# Edits to a minibinder against an archaeal DUF1579 domain-containing protein

The target was a DUF1579 domain-containing protein from Archaea.

Target sequence: MDDLLNNLVGRWSLTGKMGDVALYQEVNARWVLRELFVEIRFSPVKAGEGGNPDYEALYLIGYDKKTGEYVLHLFDTFGVTSKPVPGIGTRRDNSIRFKFDYTVGPWFNTFSWDPARRSWKNMVTHERKDGSEGIFAEKELIHIP

Starting binder sequence: MKFKKLTAEEIIKILKEHDAAPPTVNEFIKYELAGKPNKSEDLIYILEKIVENHPELKELLVE

This is the structural model for those sequences.
Amino acid sequence: MDDLLNNLVGRWSLTGKMGDVALYQEVNARWVLRELFVEIRFSPVKAGEGGNPDYEALYLIGYDKKTGEYVLHLFDTFGVTSKPVPGIGTRRDNSIRFKFDYTVGPWFNTFSWDPARRSWKNMVTHERKDGSEGIFAEKELIHIP
Amino acid sequence: MKFKKLTAEEIIKILKEHDAAPPTVNEFIKYELAGKPNKSEDLIYILEKIVENHPELKELLVE
Repeated sequence: MDDLLNNLVGRWSLTGKMGDVALYQEVNARWVLRELFVEIRFSPVKAGEGGNPDYEALYLIGYDKKTGEYVLHLFDTFGVTSKPVPGIGTRRDNSIRFKFDYTVGPWFNTFSWDPARRSWKNMVTHERKDGSEGIFAEKELIHIP
Repeated sequence: MKFKKLTAEEIIKILKEHDAAPPTVNEFIKYELAGKPNKSEDLIYILEKIVENHPELKELLVE
């Protein structure tokens, strides 16, 4: 088992933003498929409360020993596609930055572990026309005891 | 490039029907346009890339 991925396991309270919209979710993560992947399930908390989006996502994250890379398979309520693009990432310290190499330009999904707080930060960003990085989503995951 | 005044929902419907953008980009379009009358520079850039990759969408998206 990968030690950094193992820190994802558990039940989390997610607070954050997608664009200018506040987001509140419950997150449940566990090892699946004979401990080859961490499954992370994102669900809305009290759908319809205060404009909280009715958004769901399912992530499967694995580590490929052959390449030394992490892989993120992302599925969500924004649609089904016959042309999926996985996120490919490498670990740097307590962070994994996944690059999605879309034809419209790269998008990034970054998970950063804070060992002192025992919490995760999750950022969704994209490359702008001028080469700078634009922030689409900022999320913090606090462990539910 | 000058884009038609379409709602986020209308744009996303067109993109889904043609499998022209990944789901993450459809999510971005929805929340980038949330409550806003005008398209941002980031959204315009992404739509330009979509039309470049799918020229058949020009009649549906561009004035």

All structures and changes in binding described here were computed predictions, not measurements.

## p.Tyr45Lys

In the prediction, p.Tyr45Lys strongly disfavored complex formation relative to the starting design. Tyr45, in binder helix 3, had rested against target Lys129. Replacing its ring with a positive side chain may have removed packing and repelled that lysine, but the mutant could not be placed reliably on the target.

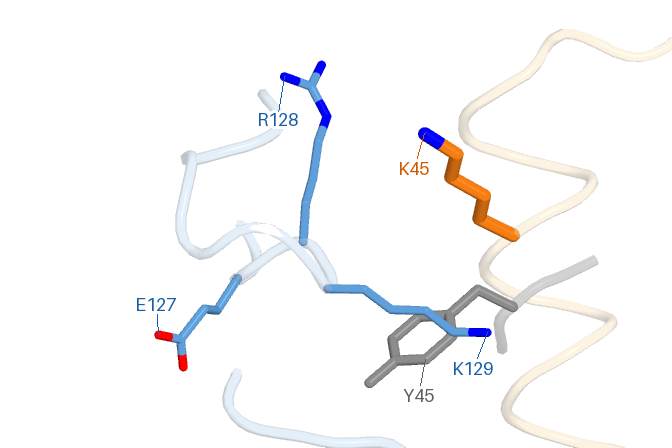
Binder edit p.Tyr45Lys, with the old side chain in gray, the new one in orange, and target Glu127, Arg128 and Lys129 in blue. Each close-up shows one of several predicted models, with close polar atoms joined by dashes; the description keeps to bonds found in a majority of the models.

## p.Lys36Arg

The p.Lys36Arg edit appeared to have little effect on predicted binding. Lys36, in a binder loop, had formed a salt bridge with target Asp20, whereas arginine hardly reached it. The bridge may have mattered little, at least with the positive charge retained. The edit was not kept.

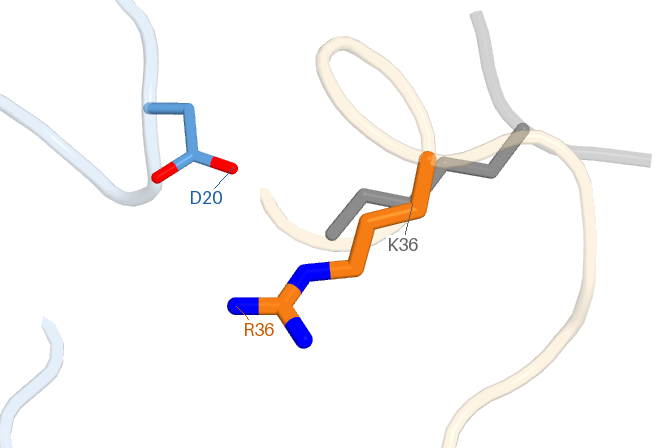
Binder edit p.Lys36Arg beside target Asp20.

## p.Phe28Leu

All told, the p.Phe28Leu mutant was predicted to bind much like the starting design. In binder helix 2, leucine met the same target rings as phenylalanine: Trp107, His126 and Phe136. Binder Val25 gained contact with target Val104, while binder Thr24 lost its hydrogen bond to target Tyr102. These changes may have balanced out, and Phe28 stayed.

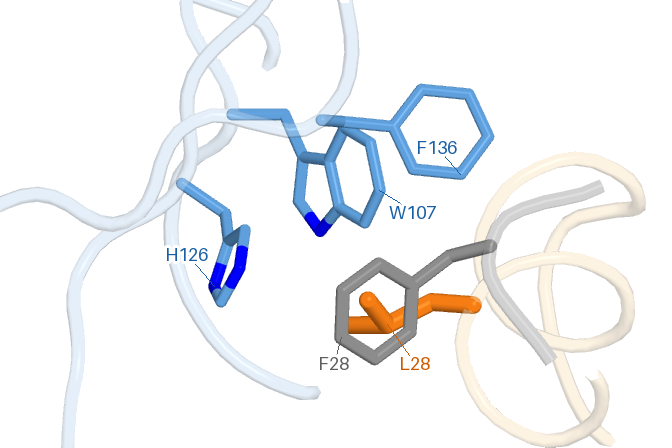
Binder edit p.Phe28Leu with target Trp107, His126 and Phe136.

## p.Tyr45Leu

As modelled, p.Tyr45Leu likely disfavored complex formation. Leucine only grazed target Lys129, against which the binder's tyrosine had lain. Since this mutant added no charge, the result suggested that the tyrosine's packing had value of its own.

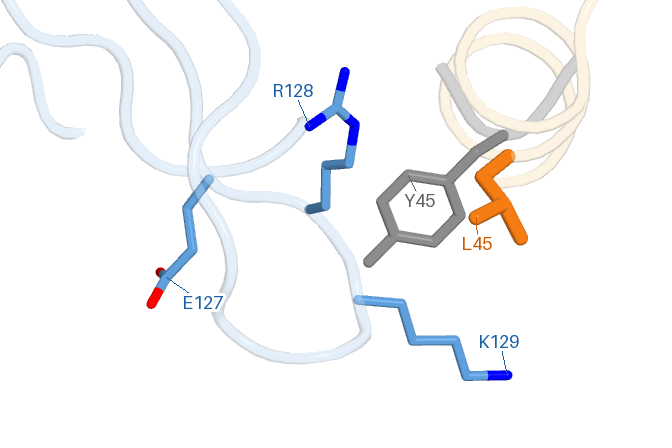
Binder edit p.Tyr45Leu near target Glu127, Arg128 and Lys129.

## p.Lys49Tyr

The p.Lys49Tyr edit appeared to impair predicted binding severely. In binder helix 3, tyrosine kept the lysine's contact with target Val104 and added Gly105 and Lys129, but the binder shifted. Hydrogen bonds from binder Asp19 to target Thr81 and from binder Thr24 to target Tyr102 disappeared. The rearrangement may have cost more than the ring gained.

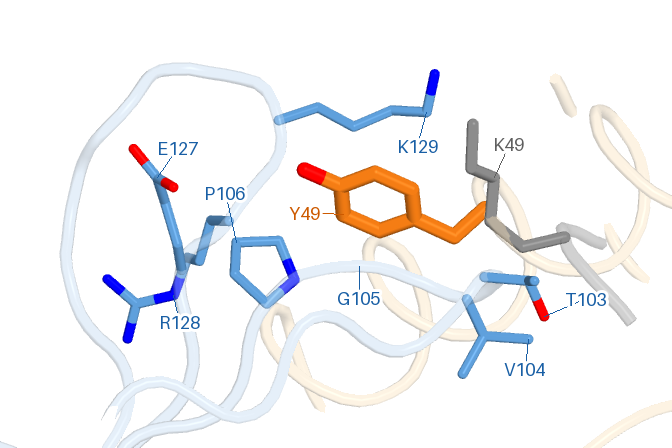
Binder edit p.Lys49Tyr with target residues including Val104, Gly105 and Lys129.

## p.Tyr31Phe

Overall, the p.Tyr31Phe mutant was predicted to bind more strongly than the starting design. Tyr31, in binder helix 2, had sat among target Met18, Val21, Pro53, Phe78 and Phe136, while phenylalanine touched Gly19 and Phe136. Removing a hydroxyl may have suited these nonpolar surroundings, although the local contacts alone did not explain the gain. Elsewhere, binder Asp19 traded its hydrogen bond to target Thr81 for a salt bridge with target Lys83. This mutant became the best design so far.

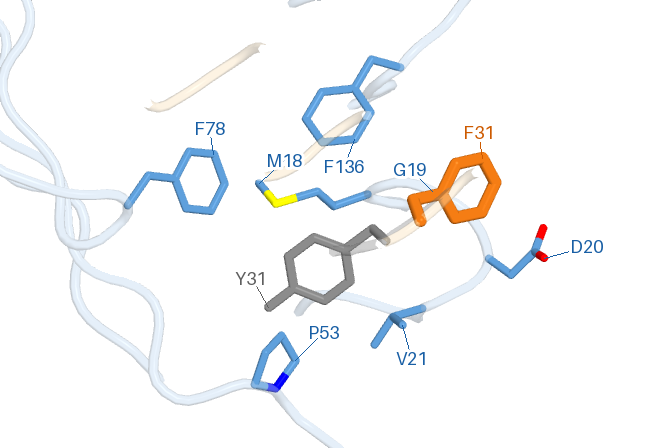
Binder edit p.Tyr31Phe with target residues including Met18, Gly19, Phe78 and Phe136.

## p.Ile46Asp

The p.Ile46Asp edit was expected to disfavor complex formation greatly. Ile46, in binder helix 3, had made only glancing contact with target Trp107, and the mutant gave no dependable model of the complex. So little contact hardly explained the loss. A charge in place of a hydrophobic side chain may have disturbed the binder's own packing.

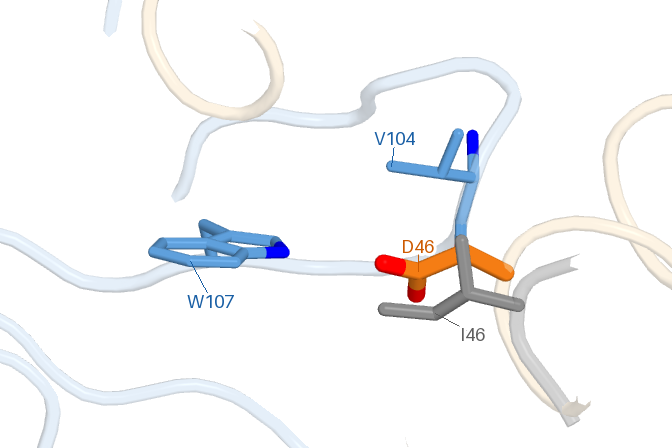
Binder edit p.Ile46Asp near target Val104 and Trp107.

## p.Asp19Glu

The p.Asp19Glu edit appeared to improve computed binding. At this binder loop position, glutamate preserved the aspartate's salt bridge with target Lys83 and added a hydrogen bond to target Ser82. The longer side chain plausibly let the same charge reach both partners. The edit joined p.Tyr31Phe in the best design so far.

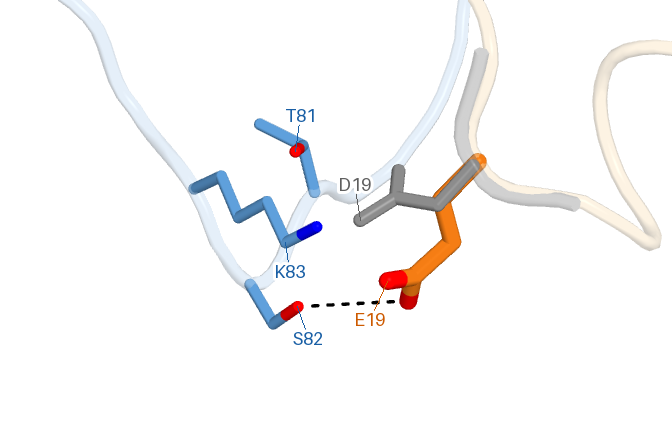
Binder edit p.Asp19Glu with target Thr81, Ser82 and Lys83.

## p.Asp42Trp

All told, the p.Asp42Trp mutant was predicted to bind far more weakly. Asp42, in binder helix 3, had lain against target His126 and Arg128 and formed a salt bridge with the arginine. A bulky, neutral tryptophan could not supply that charge pairing, a possible cause of the loss, though the mutant's placement was uncertain.

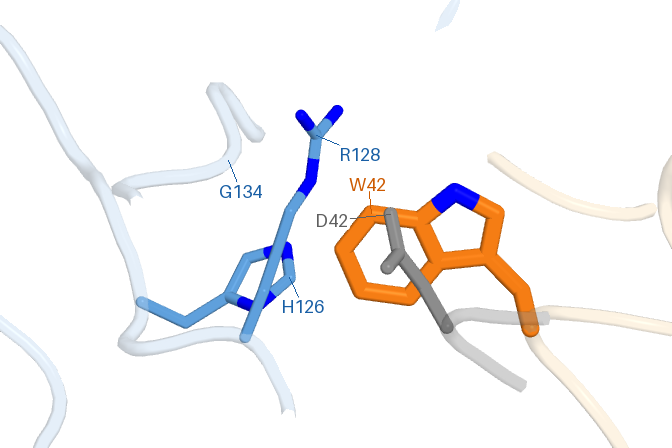
Binder edit p.Asp42Trp laid onto the earlier design's pose, with target His126, Arg128 and Gly134.

## p.Asp42Tyr

In the model, p.Asp42Tyr strongly disfavored complex formation. Tyrosine still contacted target His126 and Arg128, and it made a hydrogen bond to target Trp107, but the salt bridge was gone. Packing and a new hydrogen bond apparently could not stand in for the binder's negative charge.

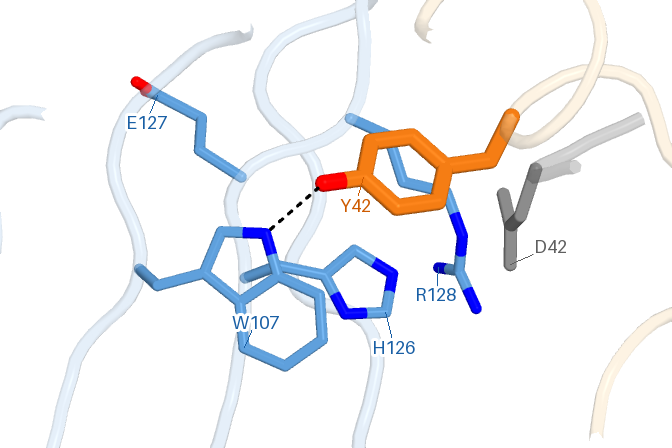
Binder edit p.Asp42Tyr with target Trp107, His126, Glu127 and Arg128.

## p.Phe28Leu alongside Glu19 and Phe31

Tried again, p.Phe28Leu appeared to impair predicted binding relative to the best design so far. Leucine still met target Trp107, His126 and Phe136. Despite some gains elsewhere, binder Asp42 lost its packing against target His126, and binder Tyr45 lost contact with target Arg128. The same edit had been neutral earlier, so its effect seemed to depend on the surrounding sequence.

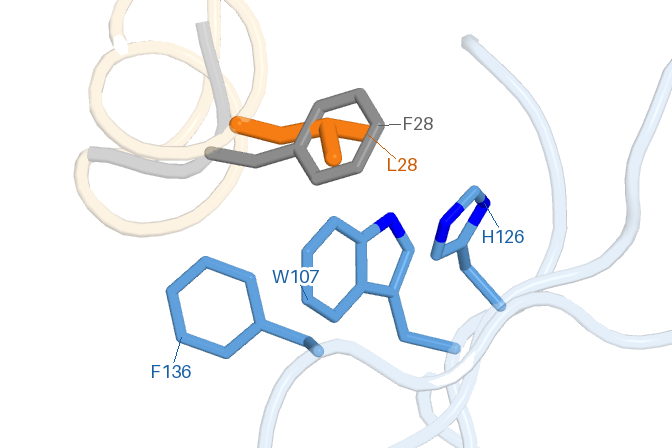
The repeated binder edit p.Phe28Leu with target Trp107, His126 and Phe136.

## p.Pro22Leu

On balance, the p.Pro22Leu mutant was expected to bind much more weakly. Pro22, in the loop just before binder helix 2, had rested on target Tyr102. Leucine kept that contact and reached target Val104, but neighboring binder Pro23 came away from target Phe78, Gly79 and Thr81. Proline's rigid backbone may have helped position the start of the helix.

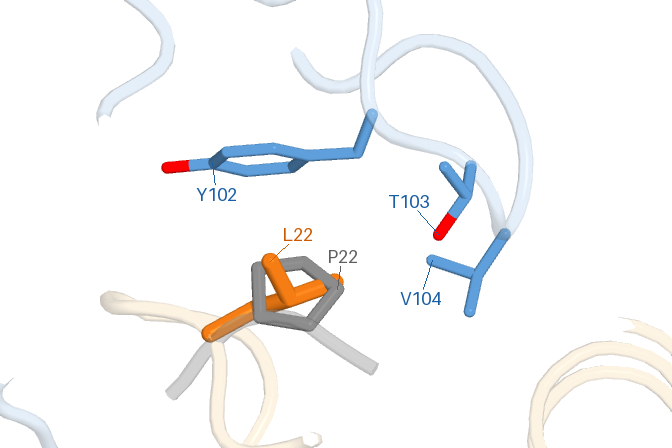
Binder edit p.Pro22Leu with target Tyr102, Thr103 and Val104.

## p.Pro22Ser

The p.Pro22Ser edit was predicted to disfavor complex formation sharply. Serine still touched target Tyr102, and binder Thr24 gained contact with that ring, so the contacts did not account for the result. The poor showing of both a hydrophobic and a small polar replacement pointed to a backbone role for proline.

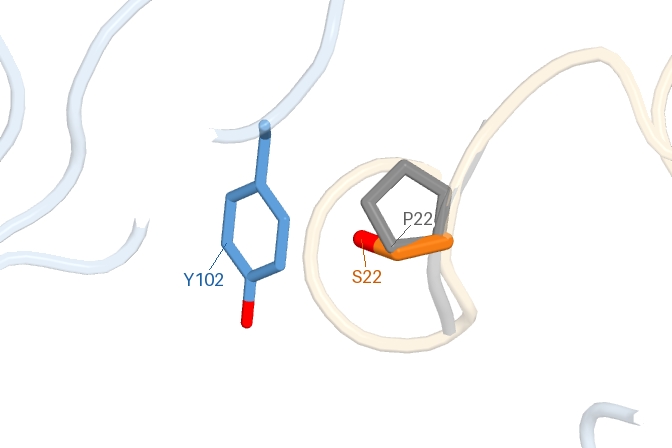
Binder edit p.Pro22Ser beside target Tyr102.

## p.Glu27Ala

The p.Glu27Ala edit appeared to improve modelled binding. Glu27, in binder helix 2, had contacted target Phe78, while alanine fitted against both Phe78 and Phe136. Binder Thr24 also recovered its hydrogen bond to target Tyr102. A methyl group probably suited this aromatic patch better than a carboxylate, which in the starting design had also lain near the like charge of target Asp76. The edit was carried forward with p.Tyr31Phe and p.Asp19Glu.

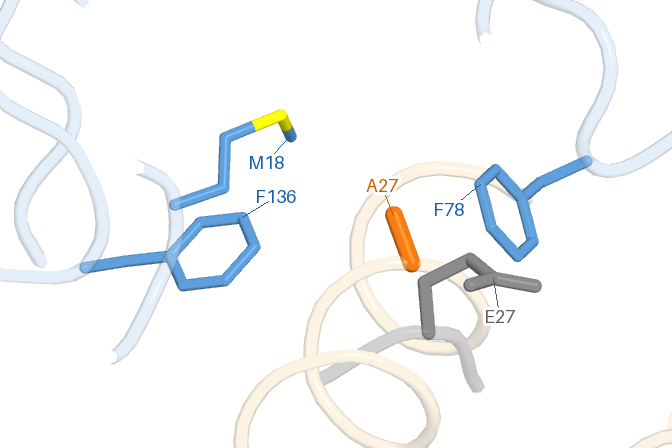
Binder edit p.Glu27Ala with target Met18, Phe78 and Phe136.

## p.Ile50Leu

All told, the p.Ile50Leu mutant was predicted to bind about as well as the best design so far. At this position in binder helix 3, both isomers lay against target Val104, presumably offering similar hydrophobic surfaces. The edit was not adopted.

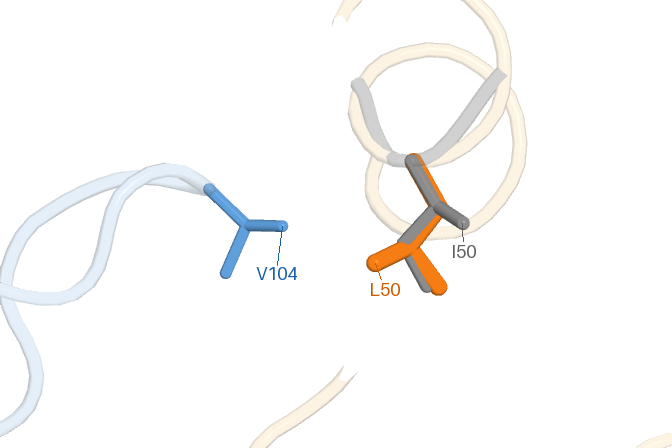
Binder edit p.Ile50Leu beside target Val104.

## p.Asp42Arg

As computed, p.Asp42Arg likely disfavored complex formation. Arginine made hydrogen bonds to target His126 and the backbone of target Ile135, but it replaced the salt bridge to target Arg128 with a nearby like charge. The loss was smaller than with the aromatic replacements, so charge was probably not the only factor, yet every substitution here gave up the bridge and fared worse.

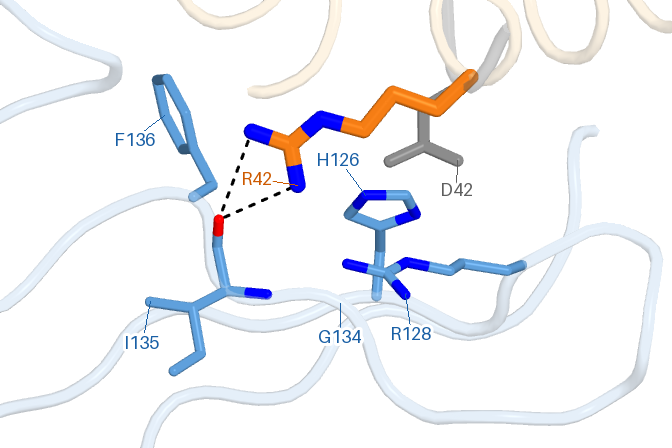
Binder edit p.Asp42Arg with target residues including His126, Arg128 and Ile135.

## p.Asn26Leu

The p.Asn26Leu edit appeared to leave predicted binding essentially unchanged. In binder helix 2, leucine leaned on target Phe78 just as asparagine had. The added hydrophobicity brought no new partner at this position, and Asn26 was retained.

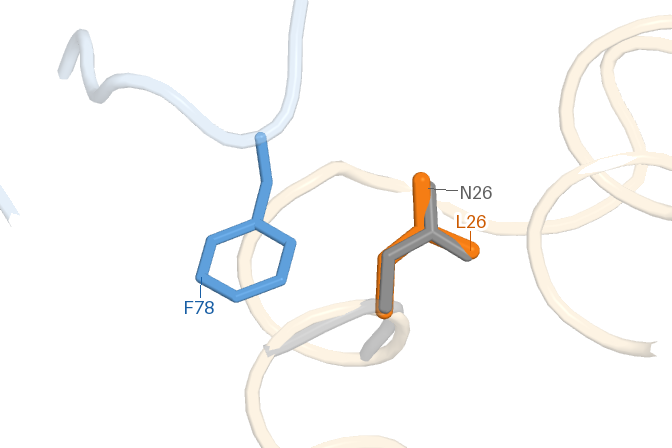
Binder edit p.Asn26Leu beside target Phe78.

## p.Pro23Trp

Overall, the p.Pro23Trp mutant was predicted to bind far more weakly. Pro23, at the start of binder helix 2, had nestled against target Phe78, Gly79 and Thr81. Tryptophan lost Gly79 and extended to target Leu74, Phe75 and Asp76. Its wider reach may have failed to make up for proline's compact fit and backbone constraint.

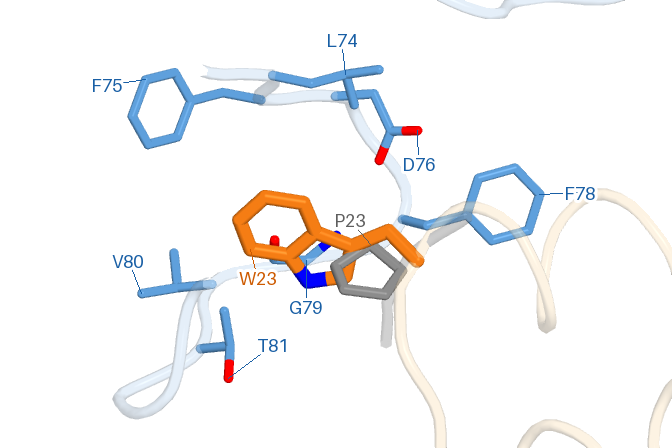
Binder edit p.Pro23Trp with target residues including Leu74, Asp76, Phe78, Gly79 and Thr81.

## p.Asp19Glu, p.Glu27Ala and p.Tyr31Phe together

The best design overall carried these three edits and was predicted to bind far better than the starting design, with a confidently modelled interface.

Final binder sequence: MKFKKLTAEEIIKILKEHEAAPPTVNAFIKFELAGKPNKSEDLIYILEKIVENHPELKELLVE

In this model, binder Phe31 contacted target Met18, Val21, Pro53, Phe78 and Phe136, as the original tyrosine had. Binder Glu19 kept its hydrogen bond to target Ser82, but its salt bridge with target Lys83 was no longer seen.

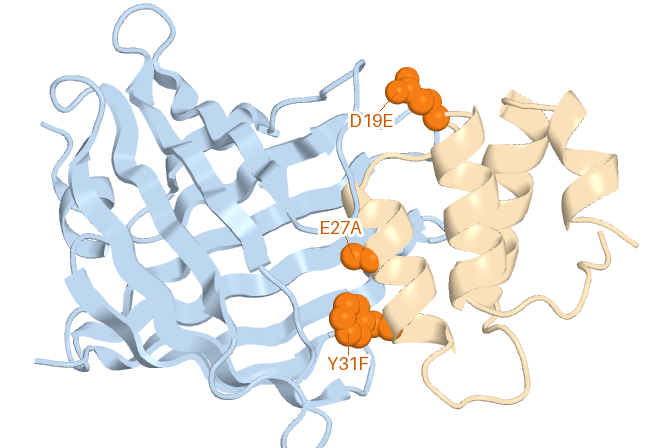
The final complex, with the target in pale blue, the binder in pale orange and side chains that differ from the start as orange spheres.

## What the predictions favored

The predictions favored a largely nonpolar face on binder helix 2: a small Ala27 against target Phe78 and Phe136, an aromatic Phe28 against target Trp107, His126 and Phe136, and a ring without a hydroxyl at position 31. They also favored binder prolines at 22 and 23, against target Tyr102 and the Phe78 loop respectively.

Around that face, the preferred binder residues were glutamate at 19 near target Ser82 and Lys83, aspartate at 42 paired with target Arg128, and tyrosine at 45 against target Lys129. Binder positions 26, 36 and 50 tolerated the one replacement tried at each.

The predictions argued against replacing either proline, removing the charge at binder position 42 or the ring at 45, and placing an acid at 27 or 46. Large aromatic side chains at binder positions 23, 42 and 49 were strongly disfavored, even where they reached more of the target.